Q: The target is fungal ubiquitin-related modifier 1: MTDSIPIAVEFTGGLELLFSNQRKHQVALPASNPEGTPSTVGYLVKWLCENLIKDPRKEMFVLDDSVRPGILVLINDADWELEGEEKYELQANDEIVFVSTLHGG

The starting antibody Fv, numbered sequentially along each chain, is: VH: QVQLQQSGPRLVRPSQTLSLTCAISGDSISNRLAIWSWIRQSPSRGLEWLGRTLKGSSWYNDYAVSVKSRITVNPDTSRNQFTLQLNSVTPEDTALYYCARTELILSEGALIKMYWGQGTLVTVSS VL: QSALTQPASVSGSPGQSITISCTGTSSNIGLFDYVSWYQQHPDKAPKVLLYEVSKRASGVSSRFSGSKSGNTASLTISGLQAEDQADYHCSSYDLDYGKVFGGGTKLTVL

Folding the sequences together gives this model.
């Protein structure tokens, strides 16, 4: 049985371009990665690039399978640095926001 | 209240390095919601964004294409300041240089606050 | 030469409305909604008025409004007042060049 968890994802700061200019998405993420461990934010990022992205310019979002350094990641309104970054284990109905700083400064 | 205080030389000779410092009070350079930028202004070019530094999971720098081969922006956490180095200057680098802080929060009804230093007029001349 | 084109000057009388244009390309204004407008009085640093095309910064009067259509963004100042006399700059993100500015517009209130 393939279990999934609902995750709310938002893209802003220019990243929404990669996702048909739609900021908010409700995704059904597999509860476990292909290796059988609980899905993390790191797996969510890979999954988004493989399943949701609609624009070939994924380098605006990721570099070497990691979120670009100029992108802020919020996990339930908290900076992901406080939650373990890519290793944060996702829970059902988590809200993940990706904010590009491309337009800042 | 956030304030940015600039310092550095007002005259730099061609081929030398222009170095400016922006000291921060009322906030931390390590504030992850702030972007620390350098912008210059000249009559011929108007406002030009030069580059920035910000604290993500590590320090991240981003530079304007026109200067990226010559510019470095460095945070200094121990002194709560950030610097601009622009190498190999020419008279076309003569400008009024500003440091700036931009708050990055883009929430619903978000307020954007931007703080500018006082400006430093740098002349590049023999 | 500026990446974004603004008129060099505009003028208006107290109480009137004026509009300042900012024209870019499909790689900046036409692609993103990250247009900002700045007001700059003589010998002062610029002050942000609007961001994300139409959102007002904290403390900015509702007399200032913004919009865009295609590759052109517009700043409209209604109920013109003497203190509105200043230079006005637009900016946008550009896919290739990063943050880019217009050349600035001098507003004279007569």
């Amino acid at each position: 049985m393939t279990d999934s968890i609902p995750i709310a994802v938002e893209f802003t700061g220019g990243l929404e371009l990669l996702f048909s200019n739609q900021r908010k998405h409700q995704v059904a993420l597999p509860a476990s990665n292909p290796e059988g461990t609980p899905s993390t934010v790191g797996y969510l990022v890979k999954w988004l690039c493989e399943n949701l992205i609609k624009d070939p310019r994924k380098e605006m979002f990721v570099l070497d399978d990691s979120v670009r350094p100029g992108i802020l990641v919020l996990i339930n309104d908290a900076d992901w640095e406080l939650e373990g970054e890519e290793k944060y284990e996702l829970q059902a109905n988590d809200e993940i926001v990706f904010v590009s700083t491309l337009h800042g400064g | 209240q956030v304030q940015l205080q600039q310092s550095g030389p007002r005259l730099v000779r061609p081929s030398q390095t222009l170095s400016l410092t922006c000291a921060i009070s009322g906030d931390s350079i390590s504030n992850r919601l702030a972007i620390w930028s350098w912008i210059r202004q000249s009559p011929s070019r108007g406002l030009e964004w030069l580059g920035r530094t910000l604290k993500g999971s590590s320090w991240y720098n981003d530079y304007a294409v026109s200067v990226k081969s010559r510019i470095t922006v460095n945070p200094d956490t121990s002194r709560n300041q950030f610097t601009l180095q622009l190498n190999s200057v020419t008279p076309e680098d003569t400008a009024l240089y500003y440091c700036a802080r931009t708050e990055l929060i883009l929430s619903e009804g978000a307020l954007i606050k931007m703080y500018w230093g006082q400006g430093t007029l740098v002349t590049v001349s023999s | 030469q500026s990446a974004l084109t603004q008129p060099a000057s505009v003028s208006g009388s107290p109480g009137q409305s004026i509009t300042i244009s900012c024209t870019g390309t499909s790689s900046n204004i036409g692609l993103f909604d990250y247009v900002s407008w700045y007001q700059q009085h003589p010998d002062k640093a610029p002050k942000v008025l609007l961001y994300e095309v139409s959102k007002r910064a904290s403390g900015v009067s509702s007399r200032f409004s913004g919009s865009k259509s295609g590759n052109t963004a517009s700043l409209t100042i209604s109920g013109l007042q003497a203190e509105d006399q200043a230079d006005y700059h637009c900016s946008s993100y550009d896919l290739d060049y990063g943050k880019v500015f217009g050349g600035g517009t001098k507003l004279t209130v007569l």

All structures and binding outcomes here are predictions from modelled complexes, not measurements.

The first mutant is VH R32D, replacing an arginine that forms salt bridges with target Asp79 and Glu81. Does it favour binding or disfavour it?

A: It strongly disfavours predicted binding, and no reliable pose emerges. Aspartate probably turns attraction to those acidic residues into repulsion. The starting design remains the template.

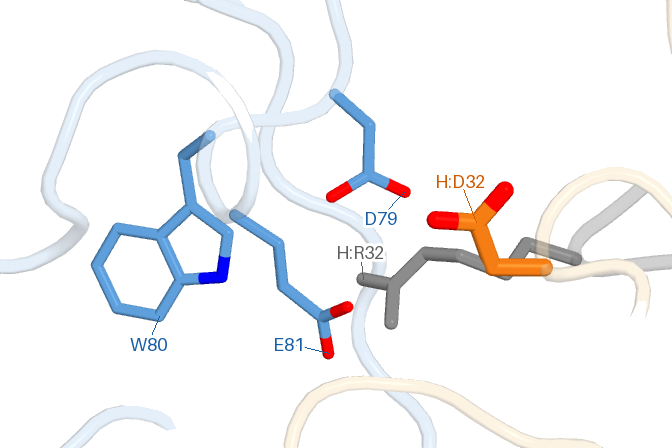
VH R32D, with the old side chain gray, the new one orange, and target Asp79, Trp80 and Glu81 blue. Here and below, any dashes link polar atoms that lie close in one sampled model; the text goes by what most predictions agree on, which may be fewer bonds.

Q: VH Leu106 only grazes target Val99. Would the antibody bind better or worse after L106I?

A: Neither; predicted binding is similar. Isoleucine rests against target Leu72 and Leu74, apparently an even trade of hydrophobic side chains. Leucine stays.

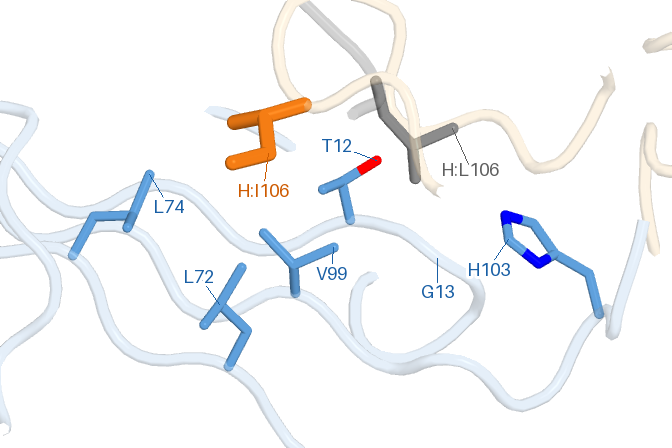
VH L106I near target Leu72, Leu74 and Val99.

Q: VH Tyr60 hydrogen-bonds to target Arg68 and lies against Pro69 and Gly70. Could Y60V cost some grip?

A: No, the modelled grip tightens, and this becomes the template. Valine keeps the packing without the hydrogen bond. VH Ser57 gains a backbone hydrogen bond with target Pro69, while VH Arg52 loses its bond to target Gly104. A smaller side chain may let CDR-H2 settle more comfortably.

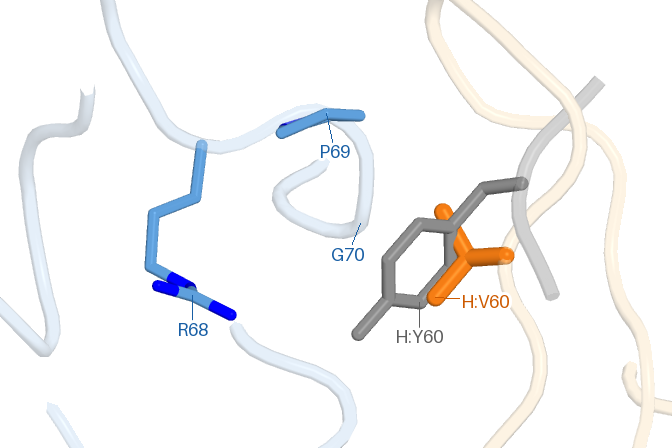
VH Y60V beside target Arg68, Pro69 and Gly70.

Q: VH Ser57 now both touches and bonds to target Pro69. Does S57L undermine what the template does well?

A: Yes, it undermines predicted binding, so serine stays. Leucine keeps those contacts and reaches target Trp80, but CDR-H3 contacts change: VH Leu104 and Ile105 gain packing, while VH Leu106 leaves target Leu74 and Val99. Accommodating the bulk may cost more than it returns.

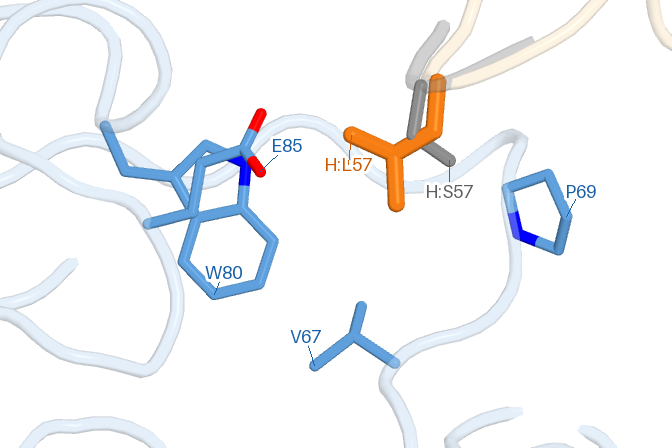
VH S57L near target Pro69 and Trp80.

Q: VH Gly109 has no lasting contact with the target. Could G109R weaken the interaction?

A: Unlikely; it is predicted to strengthen it. Arginine forms a salt bridge with target Glu10 and leans on Thr12 and Val97. Reaching an acidic partner probably outweighs the contacts lost by VH Leu106 and VL Tyr34. This mutant becomes the template.

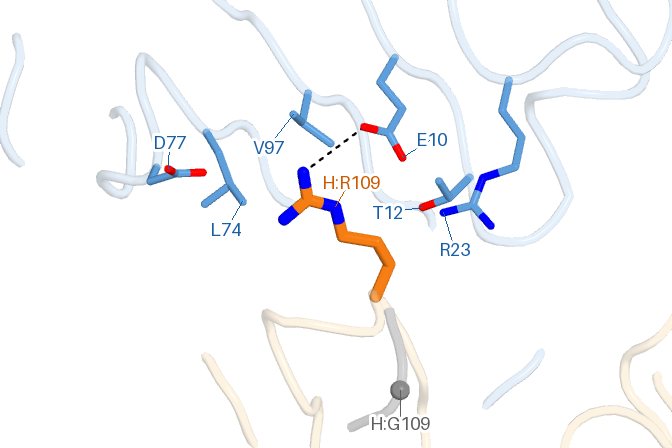
VH G109R near target Glu10, Thr12 and Val97, with the old binder overlaid on the new pose.

Q: Back at VH Ser57, with its backbone bond to target Pro69, does S57T favour binding or disfavour it?

A: Neither, the predictions suggest, so the template stands. Threonine keeps the bond and packs against target Pro69 and Trp80. Leucine reaches Trp80 too, so its penalty more likely reflects size or shape than that contact.

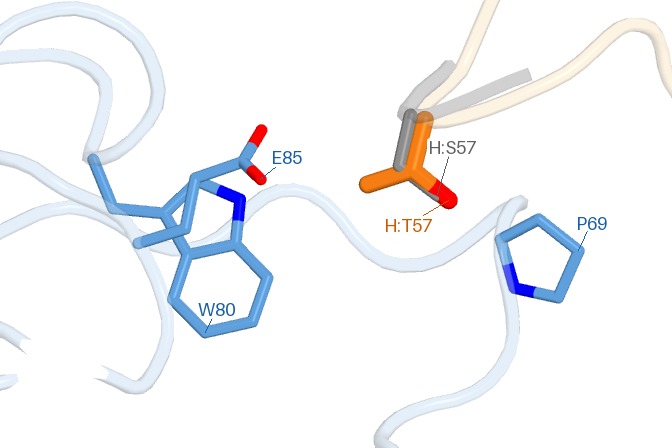
VH S57T near target Pro69, Trp80 and Glu85.

Q: VH Ile35 touches target Thr101 and Gly105, and VH Arg109 pairs with target Glu10. Would binding be better or worse after VH I35T+R109Q?

A: Worse, according to the model, and neither is kept. Threonine only brushes those tail residues, and glutamine finds no stable partner. Lost charge, lost packing or both could be responsible, despite some new contacts elsewhere.

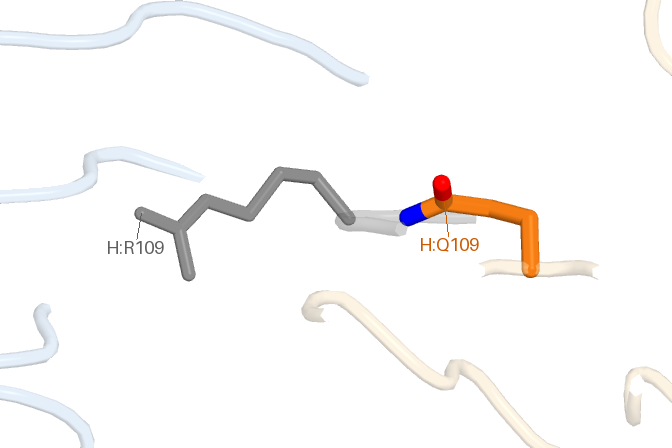
VH R109Q, with the old binder overlaid on the new pose.

Q: VH Ser58 hardly reaches target Pro69. Could S58A loosen the grip?

A: No, the computed grip stays as before, as does the template. Alanine is just as peripheral, although VH Ser57 gains packing against target Pro69. The hydroxyl seems dispensable.

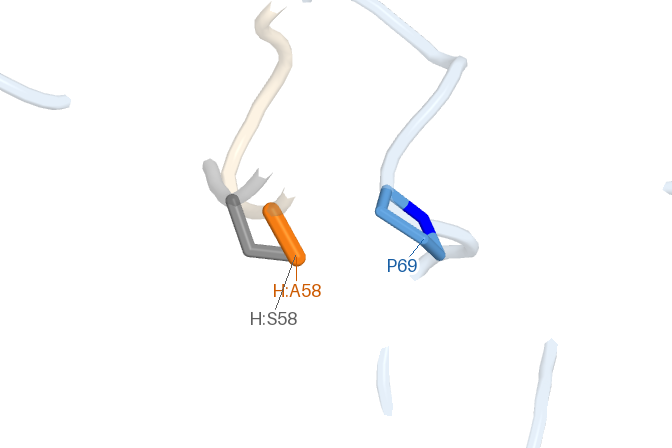
VH S58A near target Pro69.

Q: VH Gly56 also just skims target Pro69. Does G56Q undermine the template's strengths?

A: No, it is predicted to build on them, and it is carried forward. Glutamine hydrogen-bonds to the backbone of target Gly70 and Ile71 and rests on Gly70. Its amide probably satisfies backbone groups that glycine cannot reach.

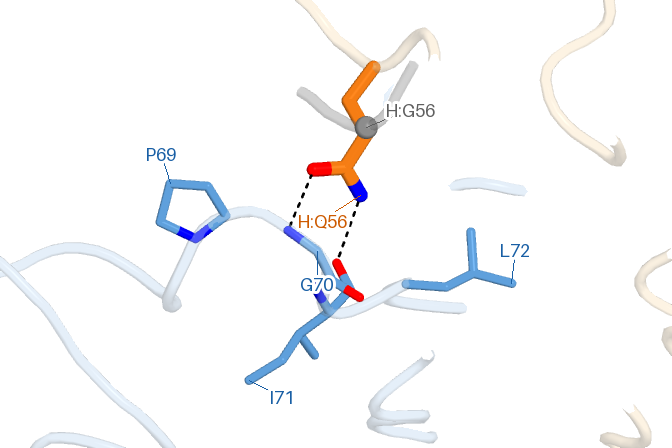
VH G56Q beside target Pro69, Gly70 and Ile71.

Q: VH Lys113 hydrogen-bonds to the backbone of target Gly104 and Gly105, while VL Tyr93 sits against target Leu102 and His103. Could VH K113L + VL Y93Q weaken the interaction?

A: Unlikely; the modelled interaction strengthens, and both enter the template. The leucine makes no consistent target contact, and the glutamine retains target His103. New packing joins VH Leu104 to target Leu74, VH Leu111 to target Gly105, and VL Leu95 to target His103. The target's tail may fit better, but neither replacement can be credited alone.

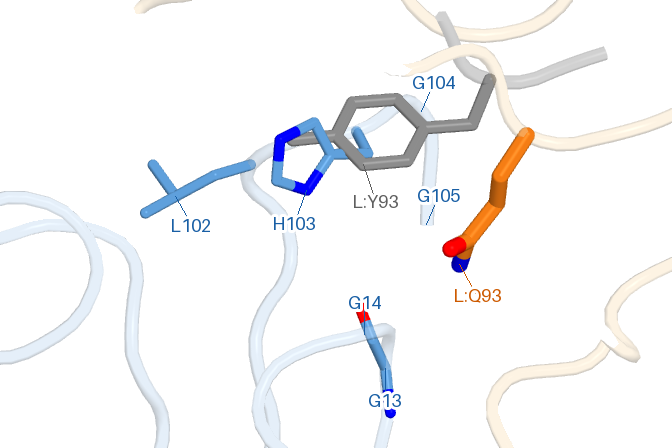
VL Y93Q near target Leu102, His103, Gly104 and Gly105.

Q: VL Tyr34 packs against target Gly13 and Glu16 and hydrogen-bonds to both. Does Y34F favour binding or disfavour it?

A: Neither, it seems from the model, so tyrosine stays. Phenylalanine preserves the packing without those bonds. VL Gln93 picks up a bond to the backbone of target Gly13, which may compensate.

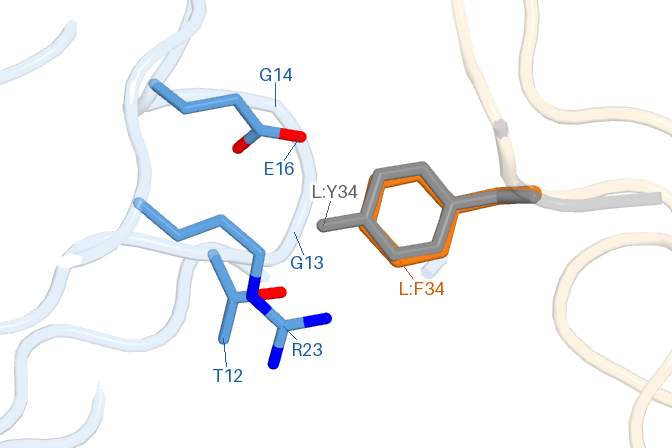
VL Y34F beside target Gly13, Gly14 and Glu16.

Q: VL Leu31 contacts target Leu17, and VL Gln93 contacts target His103. Would binding be better or worse after VL L31A+Q93N?

A: Neither; it is expected to be similar, leaving the template unchanged. Alanine only grazes target Leu17 and Asn21. Asparagine holds target His103, though VL Leu95 lets go of it. The lost packing appears to matter little in this combination.

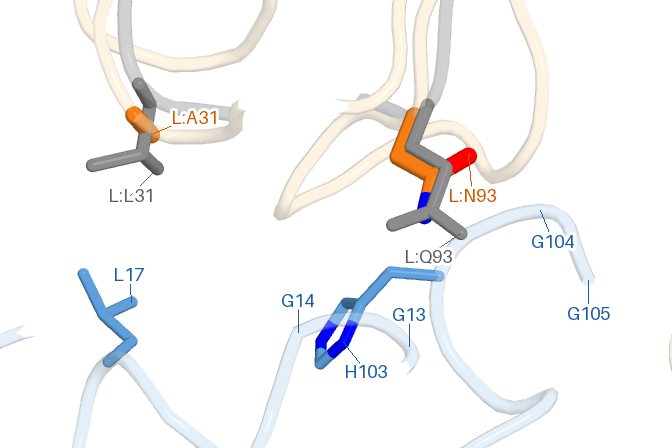
VL L31A+Q93N near target Leu17 and His103.

Q: VL Glu52 forms a salt bridge with target Arg23. Could E52D cost some grip?

A: No, the predicted grip holds steady, and the template stands. The shorter aspartate scarcely reaches target Arg23. The bridge may be worth little, or new packing of VL Gln93 against the target's tail may offset its loss.

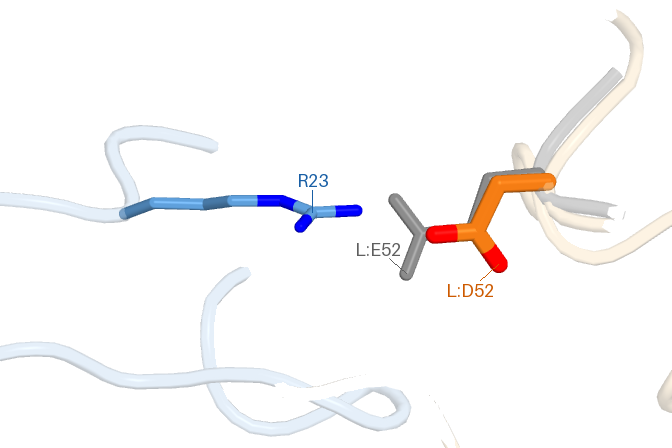
VL E52D near target Arg23.

Q: VL Tyr34 bonds to target Gly13 and Glu16, and VL Gly98 lightly touches target His103 and Gly104. Does VL Y34F+G98N undermine the template?

A: Yes, predicted binding is far worse, and the pair is dropped. The pose shifts: phenylalanine lies against target Gly13, Gly14 and His103, asparagine has no steady partner, and VH Arg109 loses the salt bridges it makes to target Asp77 and Glu95 in the template. Since Y34F alone is tolerated, suspicion falls on G98N or the combination. CDR-L3 may need glycine's small size or flexibility.

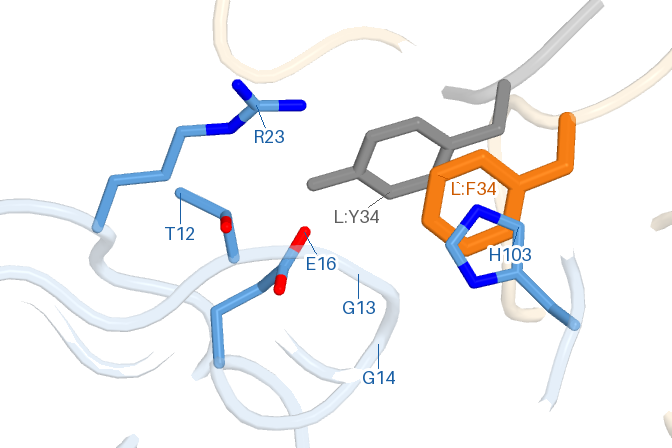
VL Y34F near target Gly13, Gly14, Glu16 and His103.

Q: VH Arg109 pairs with target Glu10, Asp77 and Glu95 and rests on Val97. Could R109G weaken the interaction?

A: Yes, it is predicted to weaken it, so arginine stays. Glycine makes only a backbone hydrogen bond to target Thr12. This fits the glutamine-containing mutant and suggests that the acidic patch rewards a long, positive side chain.

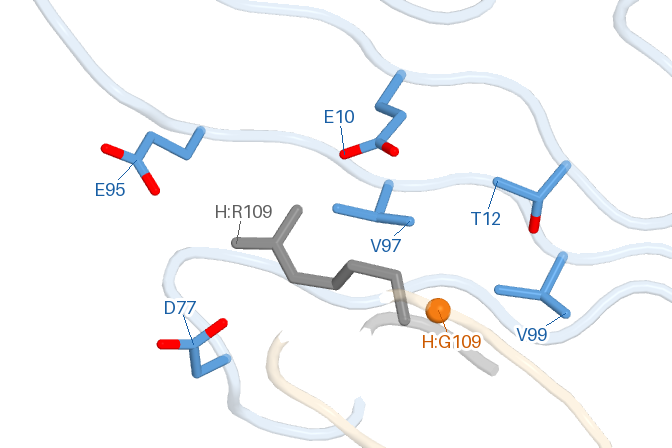
VH R109G near target Glu10, Thr12, Asp77 and Glu95.

Q: VL Leu31 lies against target Leu17. Does L31Y favour binding or disfavour it?

A: Neither, in the model, so leucine stays. Tyrosine keeps that contact and adds a hydrogen bond to target Arg57, while VL Leu95 loses target His103. With alanine also tolerated in a pair, this position seems permissive.

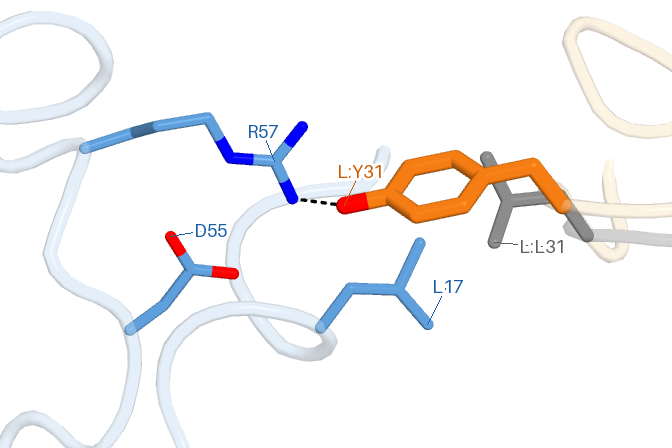
VL L31Y near target Leu17, Asp55 and Arg57.

Q: Which design is best overall?

A: The template carrying VH G56Q+Y60V+G109R+K113L and VL Y93Q, which has a confidently modelled interface and far better predicted binding than the start: VH: QVQLQQSGPRLVRPSQTLSLTCAISGDSISNRLAIWSWIRQSPSRGLEWLGRTLKQSSWVNDYAVSVKSRITVNPDTSRNQFTLQLNSVTPEDTALYYCARTELILSERALILMYWGQGTLVTVSS VL: QSALTQPASVSGSPGQSITISCTGTSSNIGLFDYVSWYQQHPDKAPKVLLYEVSKRASGVSSRFSGSKSGNTASLTISGLQAEDQADYHCSSQDLDYGKVFGGGTKLTVL

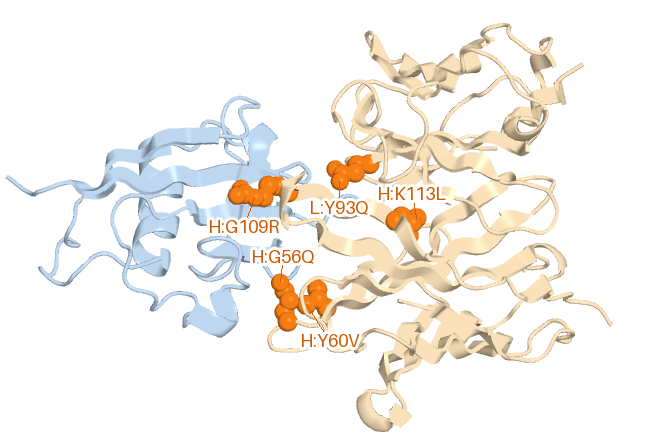
The whole final complex, with the target pale blue, the binder pale orange and the replaced side chains as orange spheres.

Q: What does this target want from a binder?

A: The predictions favour arginines facing its acidic patches: VH Arg32 at target Asp79 and Glu81, and VH Arg109 at target Glu10, Asp77 and Glu95. Along the target's Pro69 to Ile71 stretch, they favour a hydrogen-bonding glutamine at VH 56, a small residue at VH 57 and a compact valine at VH 60.

In the best model, VH Leu104, Leu106 and Leu111 cover the hydrophobic surface formed by target Leu72, Leu74 and Val99. VH Ile35, VH Arg52 and CDR-L3 hold the target's tail, with VH Leu113 and VL Gln93 favoured as a pair. Either tyrosine or phenylalanine serves at VL 34, and VH 58, VL 31 and VL 52 allow some latitude.

The predictions argue against an acid at VH 32, losing the arginine at VH 109, leucine's bulk at VH 57 and, less certainly, replacing VL Gly98.